The target is a bacterial TerD family protein.

Target sequence: MAISLSKGGNLSLSKTDPSLTQVLVGLGWDARATDGVDFDLDASAFLLGANDKVRGESDFIFYNQTRSPEGSVEHTGDNRTGDGDGDDEAIKIDLSKVPAEIQKIAITVTIHDGQSRGQNFGQVQNAFIRVVNDQSHVEIVRFDLNEDYSTETAMIFGELYRHNGEWKFRAVGQGYNGGLSAMCGQFGIQI

Starting binder sequence: QQDDEDALYSEERLQLTVNYIGMMTALAEAARAGEYSPEEIARLREIFGRIADRQYEEYLARQ

Co-folded model of the target and the binder:
């Protein structure tokens, strides 16, 4: 039986499943605008060093750049088969291939064109992130984002990170704006 | 299963990650849209990089 985390909680993946190397990060949600326009949610992963930065642009894994340079992280694409029970997207991680300098892998979901479509995470229900052993198919940990109302178009769902020689998972559930105009405005940058 | 040492993922640390991820997401979406020249995207990447570096340095100084 999987462990359910509350926002901000963490769990040692290495202690919970000492055999874990092949990780499937499953992401799911229920999203539908009242006008019938479908949401287009895209999962991404950021491979971050100790300074909270990627090594280069290749460490941002998303629909248009699906594999990290060393092959440890892979975006497996949209699994929209129309039922409401499975993962909508998945990201695979081979922990044994993650370079030692990468301290954290942040898992995000962005609503593509959300601002222009009047869509945000306040309209998304039953969102979750789960970590599965992809060899045994056993779900290790889950975080349901059932408390977060957000007006933002992007959210960090969770992160896998190194701590004291172990891999751990943290339930994050933090919204943010993913648009260039908003970021430039936030930091006073004129375009 | 929680570890007290792991409390280093404070709200302040989370905000650093959020700011950086937000900047990277914004650059990727802008590049996808094609509404900005490659030169504009590259300049913004340099500016965002310096902001991220400064925020990280300031965070460390407060620890």
């Amino acid at each position: 039986m999987a462990i359910s985390l509350s926002k901000g909680g963490n769990l040692s993946l290495s202690k919970t499943d000492p055999s874990l190397t092949q990780v499937l990060v499953g992401l799911g949600w229920d999203a539908r605008a009242t006008d019938g326009v479908d949401f287009d949610l895209d999962a991404s992963a950021f491979l971050l060093g100790a300074n909270d930065k990627v090594r280069g642009e290749s460490d941002f894994i998303f629909y248009n750049q699906t594999r990290s340079p060393e092959g440890s992280v892979e975006h497996t694409g949209d699994n929209r088969t129309g039922d409401g029970d499975g993962d909508d997207e998945a990201i695979k991680i081979d922990l044994s291939k993650v370079p030692a300098e990468i301290q954290k892998i942040a898992i995000t979901v962005t609503i593509h064109d959300g601002q222009s479509r009047g869509q945000n995470f306040g309209q998304v229900q039953n969102a979750f992130i789960r970590v599965v052993n992809d060899q045994s198919h056993v779900e290790i940990v889950r975080f349901d984002l059932n408390e977060d109302y957000s007006t933002e178009t992007a959210m960090i769902f969770g992160e896998l990170y190194r701590h004291n020689g172990e891999w751990k998972f943290r339930a994050v559930g933090q919204g943010y704006n993913g648009g260039l105009s908003a970021m430039c405005g936030q930091f006073g940058i004129q375009i | 299963q929680q570890d007290d040492e792991d409390a280093l993922y404070s709200e302040e640390r989370l905000q650093l990650t959020v700011n950086y991820i937000g900047m990277m997401t914004a650059l990727a979406e802008a590049a996808r849209a094609g509404e900005y020249s490659p030169e504009e995207i590259a300049r913004l990447r340099e500016i965002f990089g310096r902001i991220a570096d400064r925020q990280y340095e300031e965070y460390l100084a407060r620890q």

All structures here are computed, and each effect comes from comparing predicted interfaces rather than from measurement.

## Design 1: Arg13

The binder's Arg13, in helix 2, forms a salt bridge with the target's Asp52 and a hydrogen bond to its Ala50 backbone, close to its Lys104. According to the prediction, alanine in place of Arg13 makes the binder no better or worse at holding the target. Alanine keeps no steady contact, so relief from repulsion by Lys104 may offset the lost bonds. The starting binder remains the parent, the best design so far.

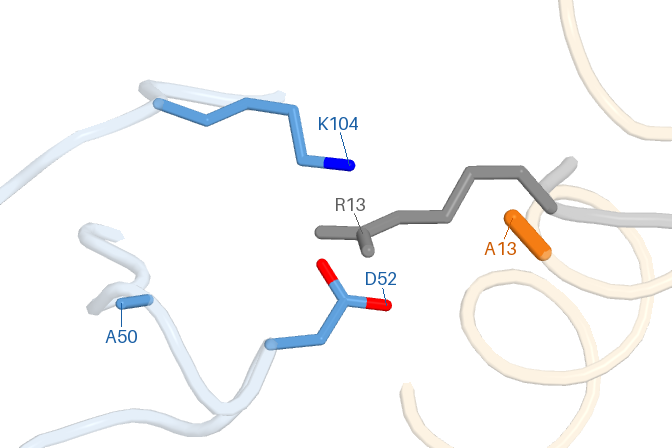
Alanine (orange) in place of Arg13 (gray), with the target's Ala50, Asp52 and Lys104 (blue). Only one of the repeated predictions is pictured each time, with dashes for its possible hydrogen bonds; the text goes by what most predictions agree on, which may be fewer bonds.

## Design 2: Ala26

The binder's Ala26, in helix 2, rests against the target's Leu180 and Met183. What leucine in place of Ala26 produces is weaker predicted binding. Leucine adds the target's Gly179, but the binder's Asn19, Tyr20 and Ile21 lose contact with the target's Phe187, Val54 and Tyr176, respectively. The extra bulk probably shifts the helix.

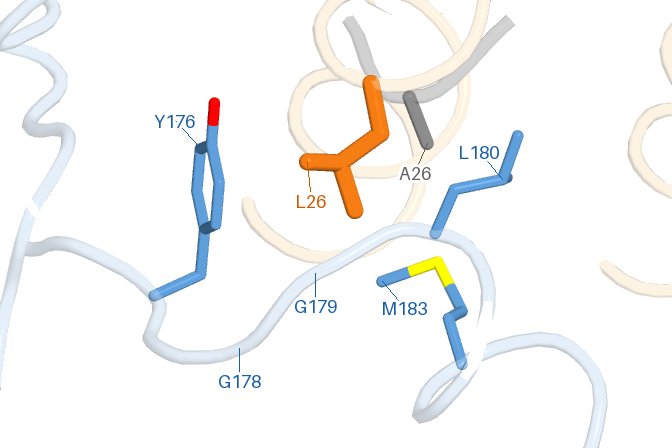
Leucine in place of Ala26, with the target's Gly179, Leu180 and Met183.

## Design 3: Glu29

The binder's Glu29 lies near a like charge, the target's Asp113. With glutamine in place of Glu29, modelled engagement is comparable to the parent's. Glutamine removes the charge and touches the target's Thr110, which suggests the repulsion costs little.

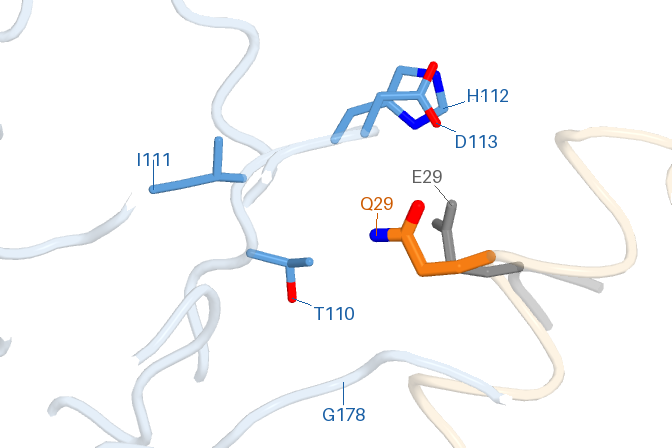
Glutamine in place of Glu29, with the target's Thr110, His112 and Asp113.

## Design 4: Gly22

The binder's Gly22 only grazes the target's Tyr176, Asn177 and Met183. Versus the parent, the design with isoleucine in place of Gly22 is predicted to bind worse. Isoleucine reaches Tyr176 and Met183, but the binder's Asn19 loses the target's Phe187, and its Ala26 loses Met183. The apparent gap may be clearance that helix 2 needs.

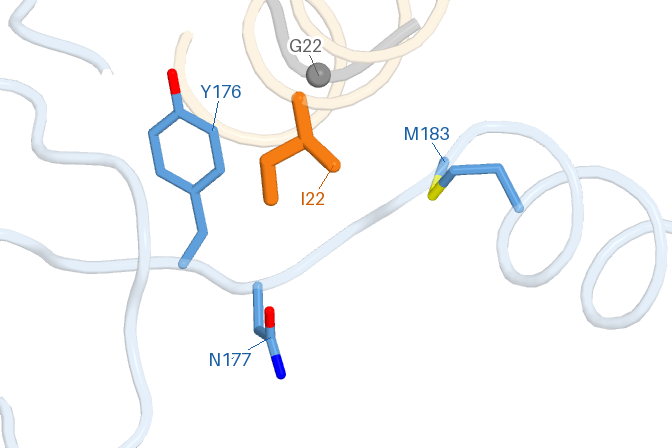
Isoleucine in place of Gly22, with the target's Tyr176, Asn177 and Met183.

## Design 5: Ile21

The binder's Ile21 lies against the target's Phe46, Thr108, Ile156 and Tyr176, all on strands. According to the prediction, asparagine in place of Ile21 leaves the hold on the target about the same. Asparagine keeps Phe46 and Ile156. Small gains elsewhere may compensate for putting a polar group on this largely nonpolar patch.

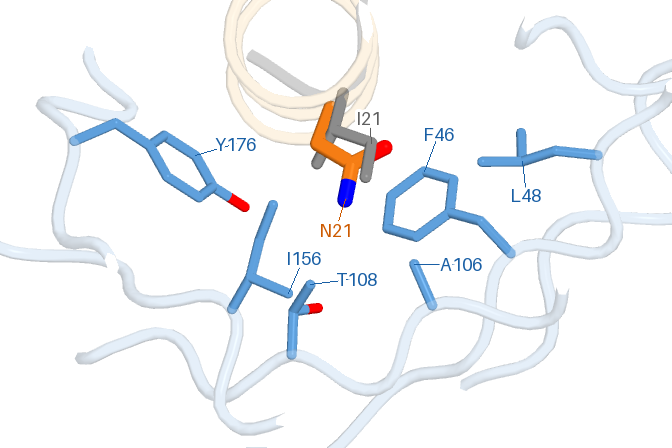
Asparagine in place of Ile21, with the target's Phe46, Thr108, Ile156 and Tyr176.

## Design 6: Arg13

The parent still has Arg13, bonded to the target's Ala50 and Asp52. Asparagine in place of Arg13 produces essentially unaltered binding in the model. It merely brushes the target's Asp52 and Lys104. As with alanine, the arginine's bonds appear dispensable.

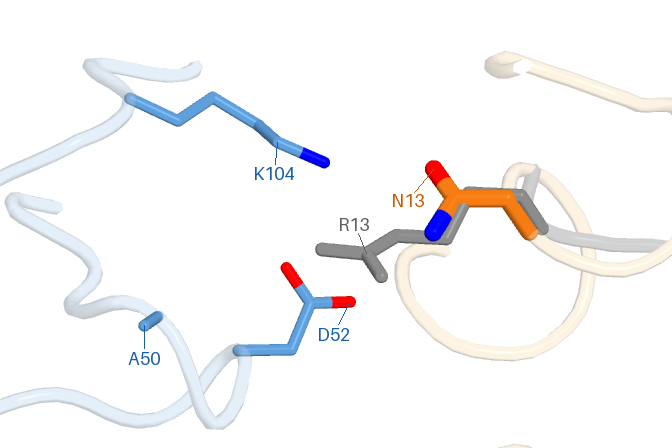
Asparagine in place of Arg13, with the target's Ala50, Asp52 and Lys104.

## Design 7: Arg32

The binder's Arg32 leans on the target's His112 and Tyr63, hydrogen bonding to the latter. The computed effect of lysine in place of Arg32 is negligible. Lysine keeps the packing and trades the hydrogen bond for salt bridges to the target's Asp40 and Asp42. Either positive side chain seems to suit this acidic spot.

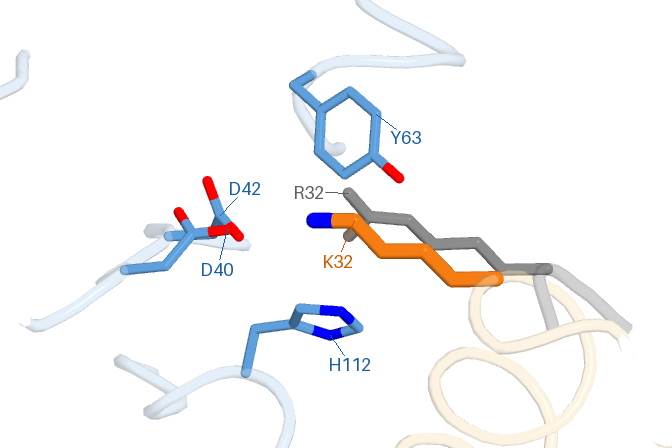
Lysine in place of Arg32, with the target's Asp40, Asp42, Tyr63 and His112.

## Design 8: Met24

The binder's Met24 touches the target's Phe46. Versus the parent, the design with alanine in place of Met24 is expected to bind about equally well. Alanine still reaches the ring, so the rest of methionine probably adds little here.

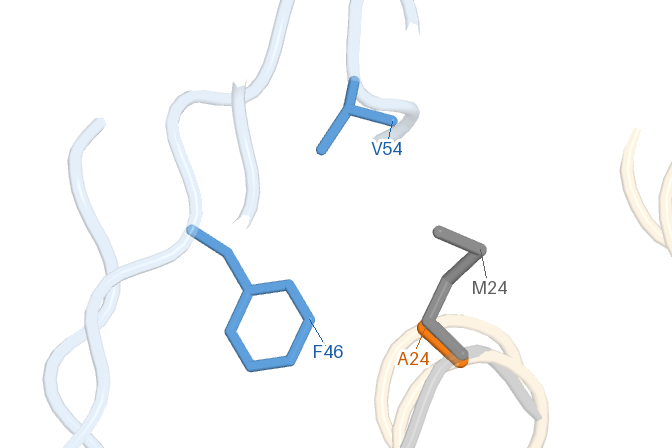
Alanine in place of Met24, with the target's Phe46 and Val54.

## Design 9: Ala26

The binder's Ala26 faces the target's helical residues Leu180 and Met183. According to the prediction, arginine in place of Ala26 makes the binder worse at holding the target. Arginine adds a hydrogen bond to the target's Gly178 backbone, yet the binder's Asn19 and Tyr20 again lose the target's Phe187 and Val54. Size is the likely problem.

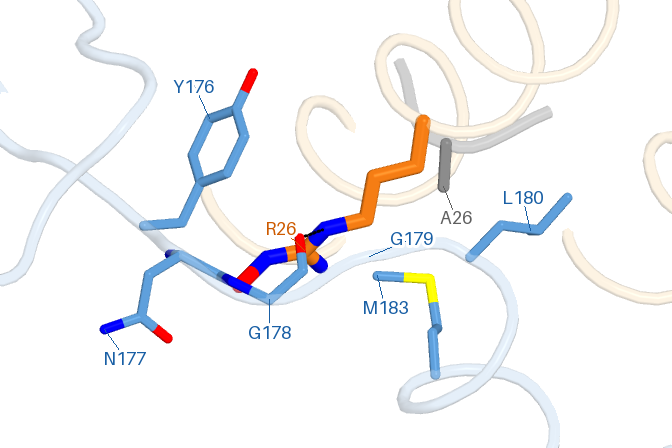
Arginine in place of Ala26, with the target's Gly178, Leu180 and Met183.

## Design 10: Ala26

The next swap puts glutamate in place of Ala26, against the same Leu180 and Met183 of the target. What it produces is weaker predicted binding. Glutamate hydrogen bonds to the target's Tyr176, but the same Phe187 and Val54 contacts vanish, along with the bond from the binder's Thr17 to the target's Lys104. Nonpolar, positive and negative replacements all cost something, which points to limited room.

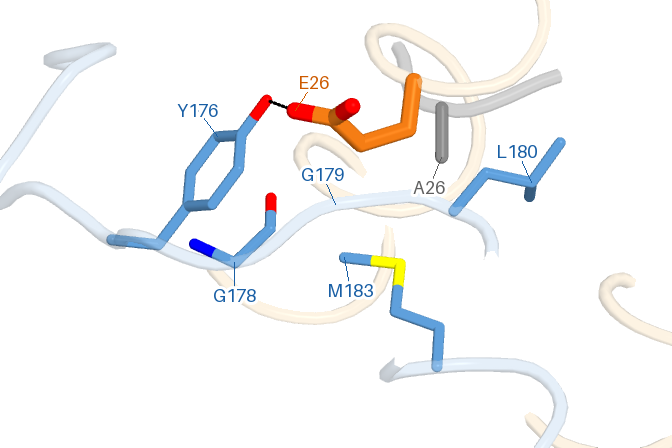
Glutamate in place of Ala26, with the target's Tyr176, Leu180 and Met183.

## Design 11: Ala28

The binder's Ala28 touches Phe60 in a target loop. With lysine in place of Ala28, modelled engagement improves on the parent's. Lysine lies along both Phe60 and the target's Phe62, and the binder's Met24 now reaches Phe60, although its Arg32 loses the hydrogen bond to the target's Tyr63. A long chain probably covers the rings better than a methyl group can. This design becomes the parent.

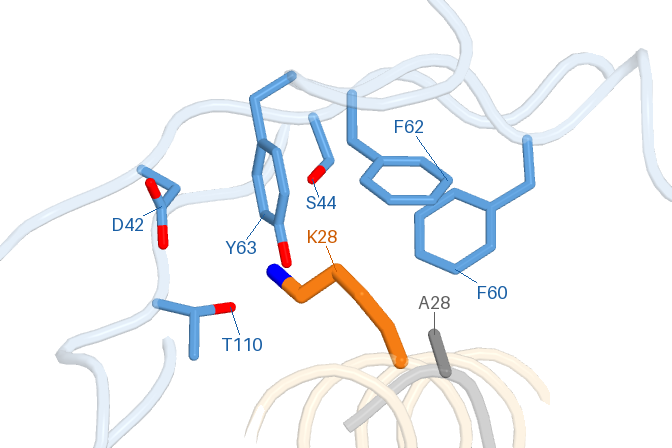
Lysine in place of Ala28, with the target's Phe60, Phe62 and Tyr63.

## Design 12: Gly22

The binder's Gly22 makes only glancing contact with the target's Tyr176, Gly178 and Met183. Versus the new parent, tyrosine in place of Gly22 gives worse predicted binding. Tyrosine packs against all three and hydrogen bonds to the target's Asn177 backbone, but the binder's Leu14, Asn19 and Met24 lose the target's Gln174, Phe187 and Phe60, respectively. Like isoleucine, it seems to gain local contact by unseating the helix.

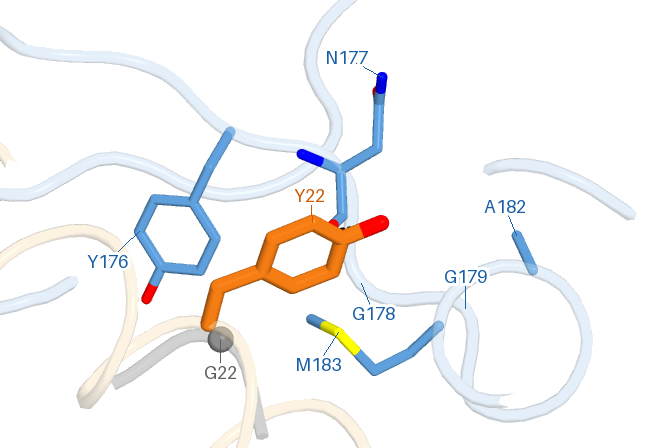
Tyrosine in place of Gly22, with the target's Tyr176, Asn177, Gly178 and Met183.

## Design 13: Leu8

The binder's Leu8, in helix 1, skims the target's Tyr161 and Arg170. According to the prediction, isoleucine in place of Leu8 makes the binder no better or worse at holding the target. Isoleucine settles against Tyr161 while two helix 3 contacts lapse, perhaps an even trade.

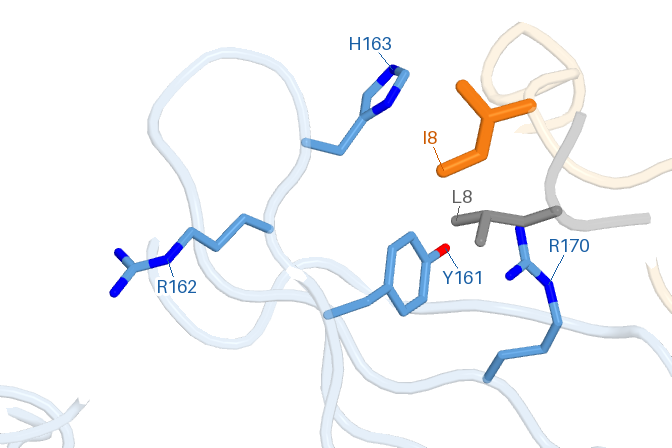
Isoleucine in place of Leu8, with the old binder laid onto the new pose near the target's Tyr161 and Arg170.

## Design 14: Leu8

The parent retains Leu8 and its faint contact with the target's Tyr161 and Arg170. What asparagine in place of Leu8 produces is much the same predicted binding. Asparagine has no lasting contact, so this position appears peripheral.

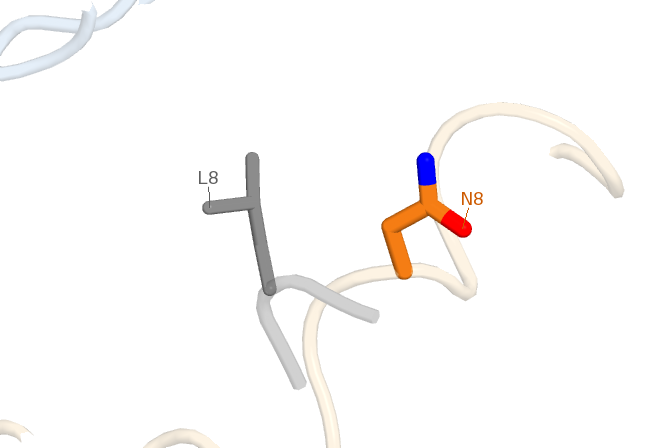
Asparagine in place of Leu8, with the old binder laid onto the new pose and no target residue near enough to draw.

## Design 15: Lys28

The binder's Lys28 spans the target's Phe60 and Phe62. With arginine in place of Lys28, computed engagement is comparable to the parent's. Arginine covers both rings, and the binder's Arg32 regains its bond to the target's Tyr63. Reach may be what counts, though both residues are also positive. Lysine stays.

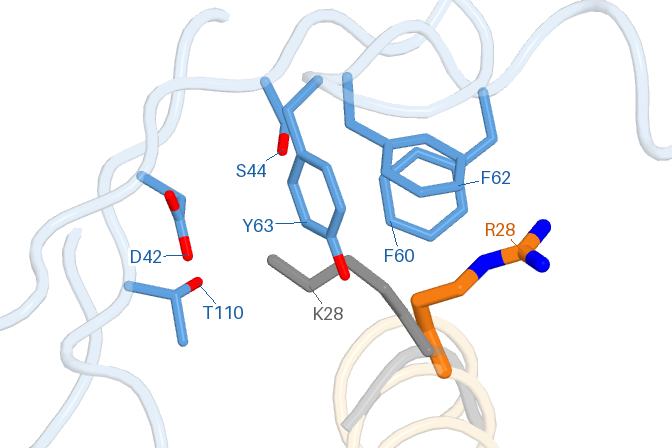
Arginine in place of Lys28, with the target's Phe60, Phe62 and Tyr63.

## Design 16: Leu44

The binder's Leu44, in helix 3, meets the target's Leu180. Versus the parent, the design with isoleucine in place of Leu44 is predicted to bind about equally well. Isoleucine keeps Leu180 and adds the target's Cys184. Either nonpolar shape seems to fit.

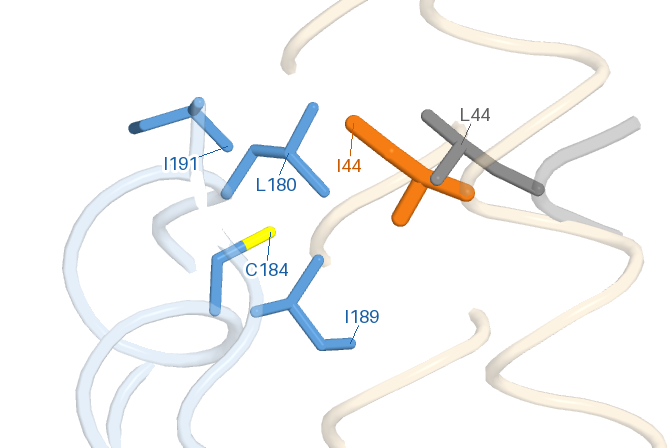
Isoleucine in place of Leu44, with the target's Leu180 and Cys184.

## Design 17: Leu14

The binder's Leu14, early in helix 2, rests on the target's Gln174. According to the prediction, glycine in place of Leu14 makes the binder worse at holding the target. Glycine scarcely reaches Gln174, and although the binder's Val18 picks up that contact, its Tyr9 and Asn19 lose the target's Arg170 and Phe187. Lost packing and a more flexible helix may both contribute.

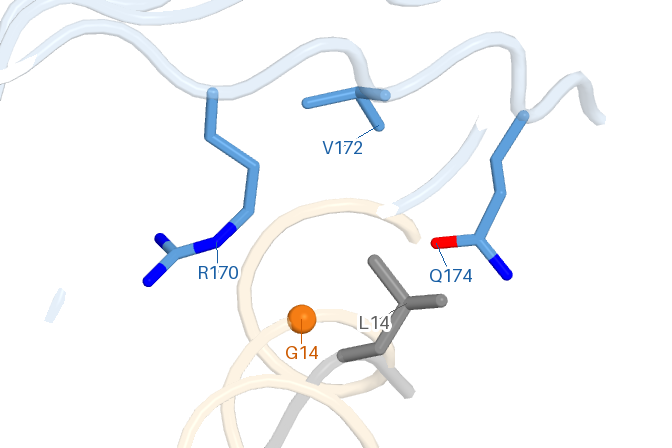
Glycine in place of Leu14, with the target's Arg170, Val172 and Gln174.

## Design 18: Thr17

The binder's Thr17 hydrogen bonds to the target's Asp52 and Lys104. What arginine in place of Thr17 produces is tighter predicted binding. Arginine packs against both and forms salt bridges with Asp52 and the target's Glu159, which probably outweigh the nearby positive charge of Lys104. The binder's Glu5 also gains a salt bridge to the target's Arg170, while a few packing contacts lapse elsewhere. The swap is kept.

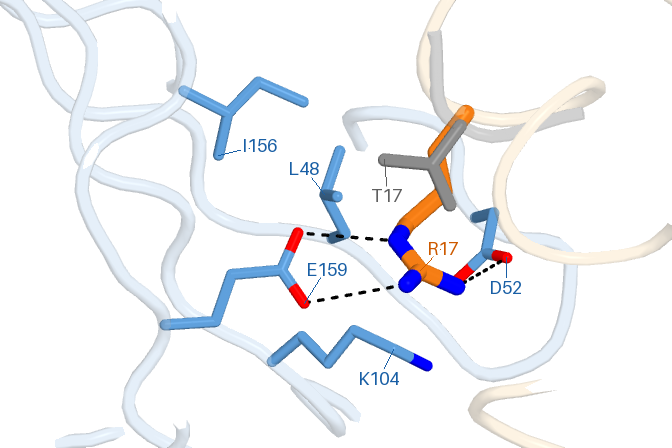
Arginine in place of Thr17, with the target's Asp52, Lys104 and Glu159.

## What the predictions favor

The best design carries lysine in place of Ala28 and arginine in place of Thr17. Its modelled interface is confident, and it is predicted to bind far better than the starting binder.

Final binder sequence: QQDDEDALYSEERLQLRVNYIGMMTALKEAARAGEYSPEEIARLREIFGRIADRQYEEYLARQ

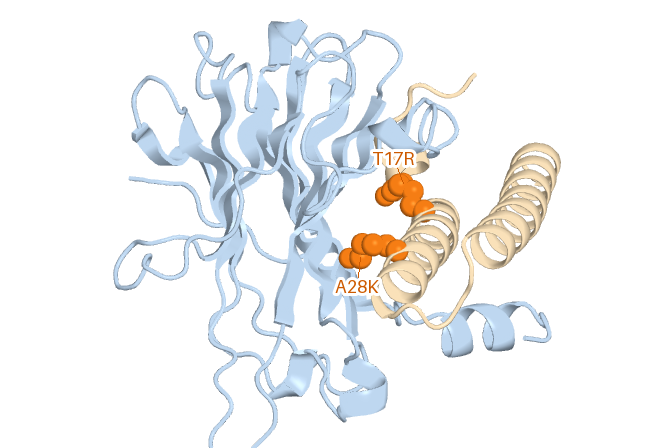
The final complex, with the target pale blue, the binder pale orange, and the binder's Arg17 and Lys28 as orange spheres.

Helix 2 carries most of the interface. The predictions favor arginine at binder position 17, between the target's Asp52 and Glu159, and lysine or arginine at 28, across its Phe60 and Phe62. They also favor keeping the binder's Leu14 over glycine. Either positive residue serves at binder position 32, and either leucine or isoleucine at 44. The binder's Met23, Phe48 and Ile51 cover the target's nonpolar patch around Leu180, Met183 and Phe187, and its Glu5 and Tyr9 engage the target's Tyr161 and Arg170, though none of these five was varied. Binder positions 8, 13, 21, 24 and 29 tolerate the swaps tried.

The main thing to avoid is bulk at the binder's Gly22 and Ala26, where helix 2 passes close to the target's stretch from Tyr176 to Met183. Every design with weaker predicted binding loses the packing between the binder's Asn19 and the target's Phe187, which suggests that a new contact is worth having only if the helix stays seated.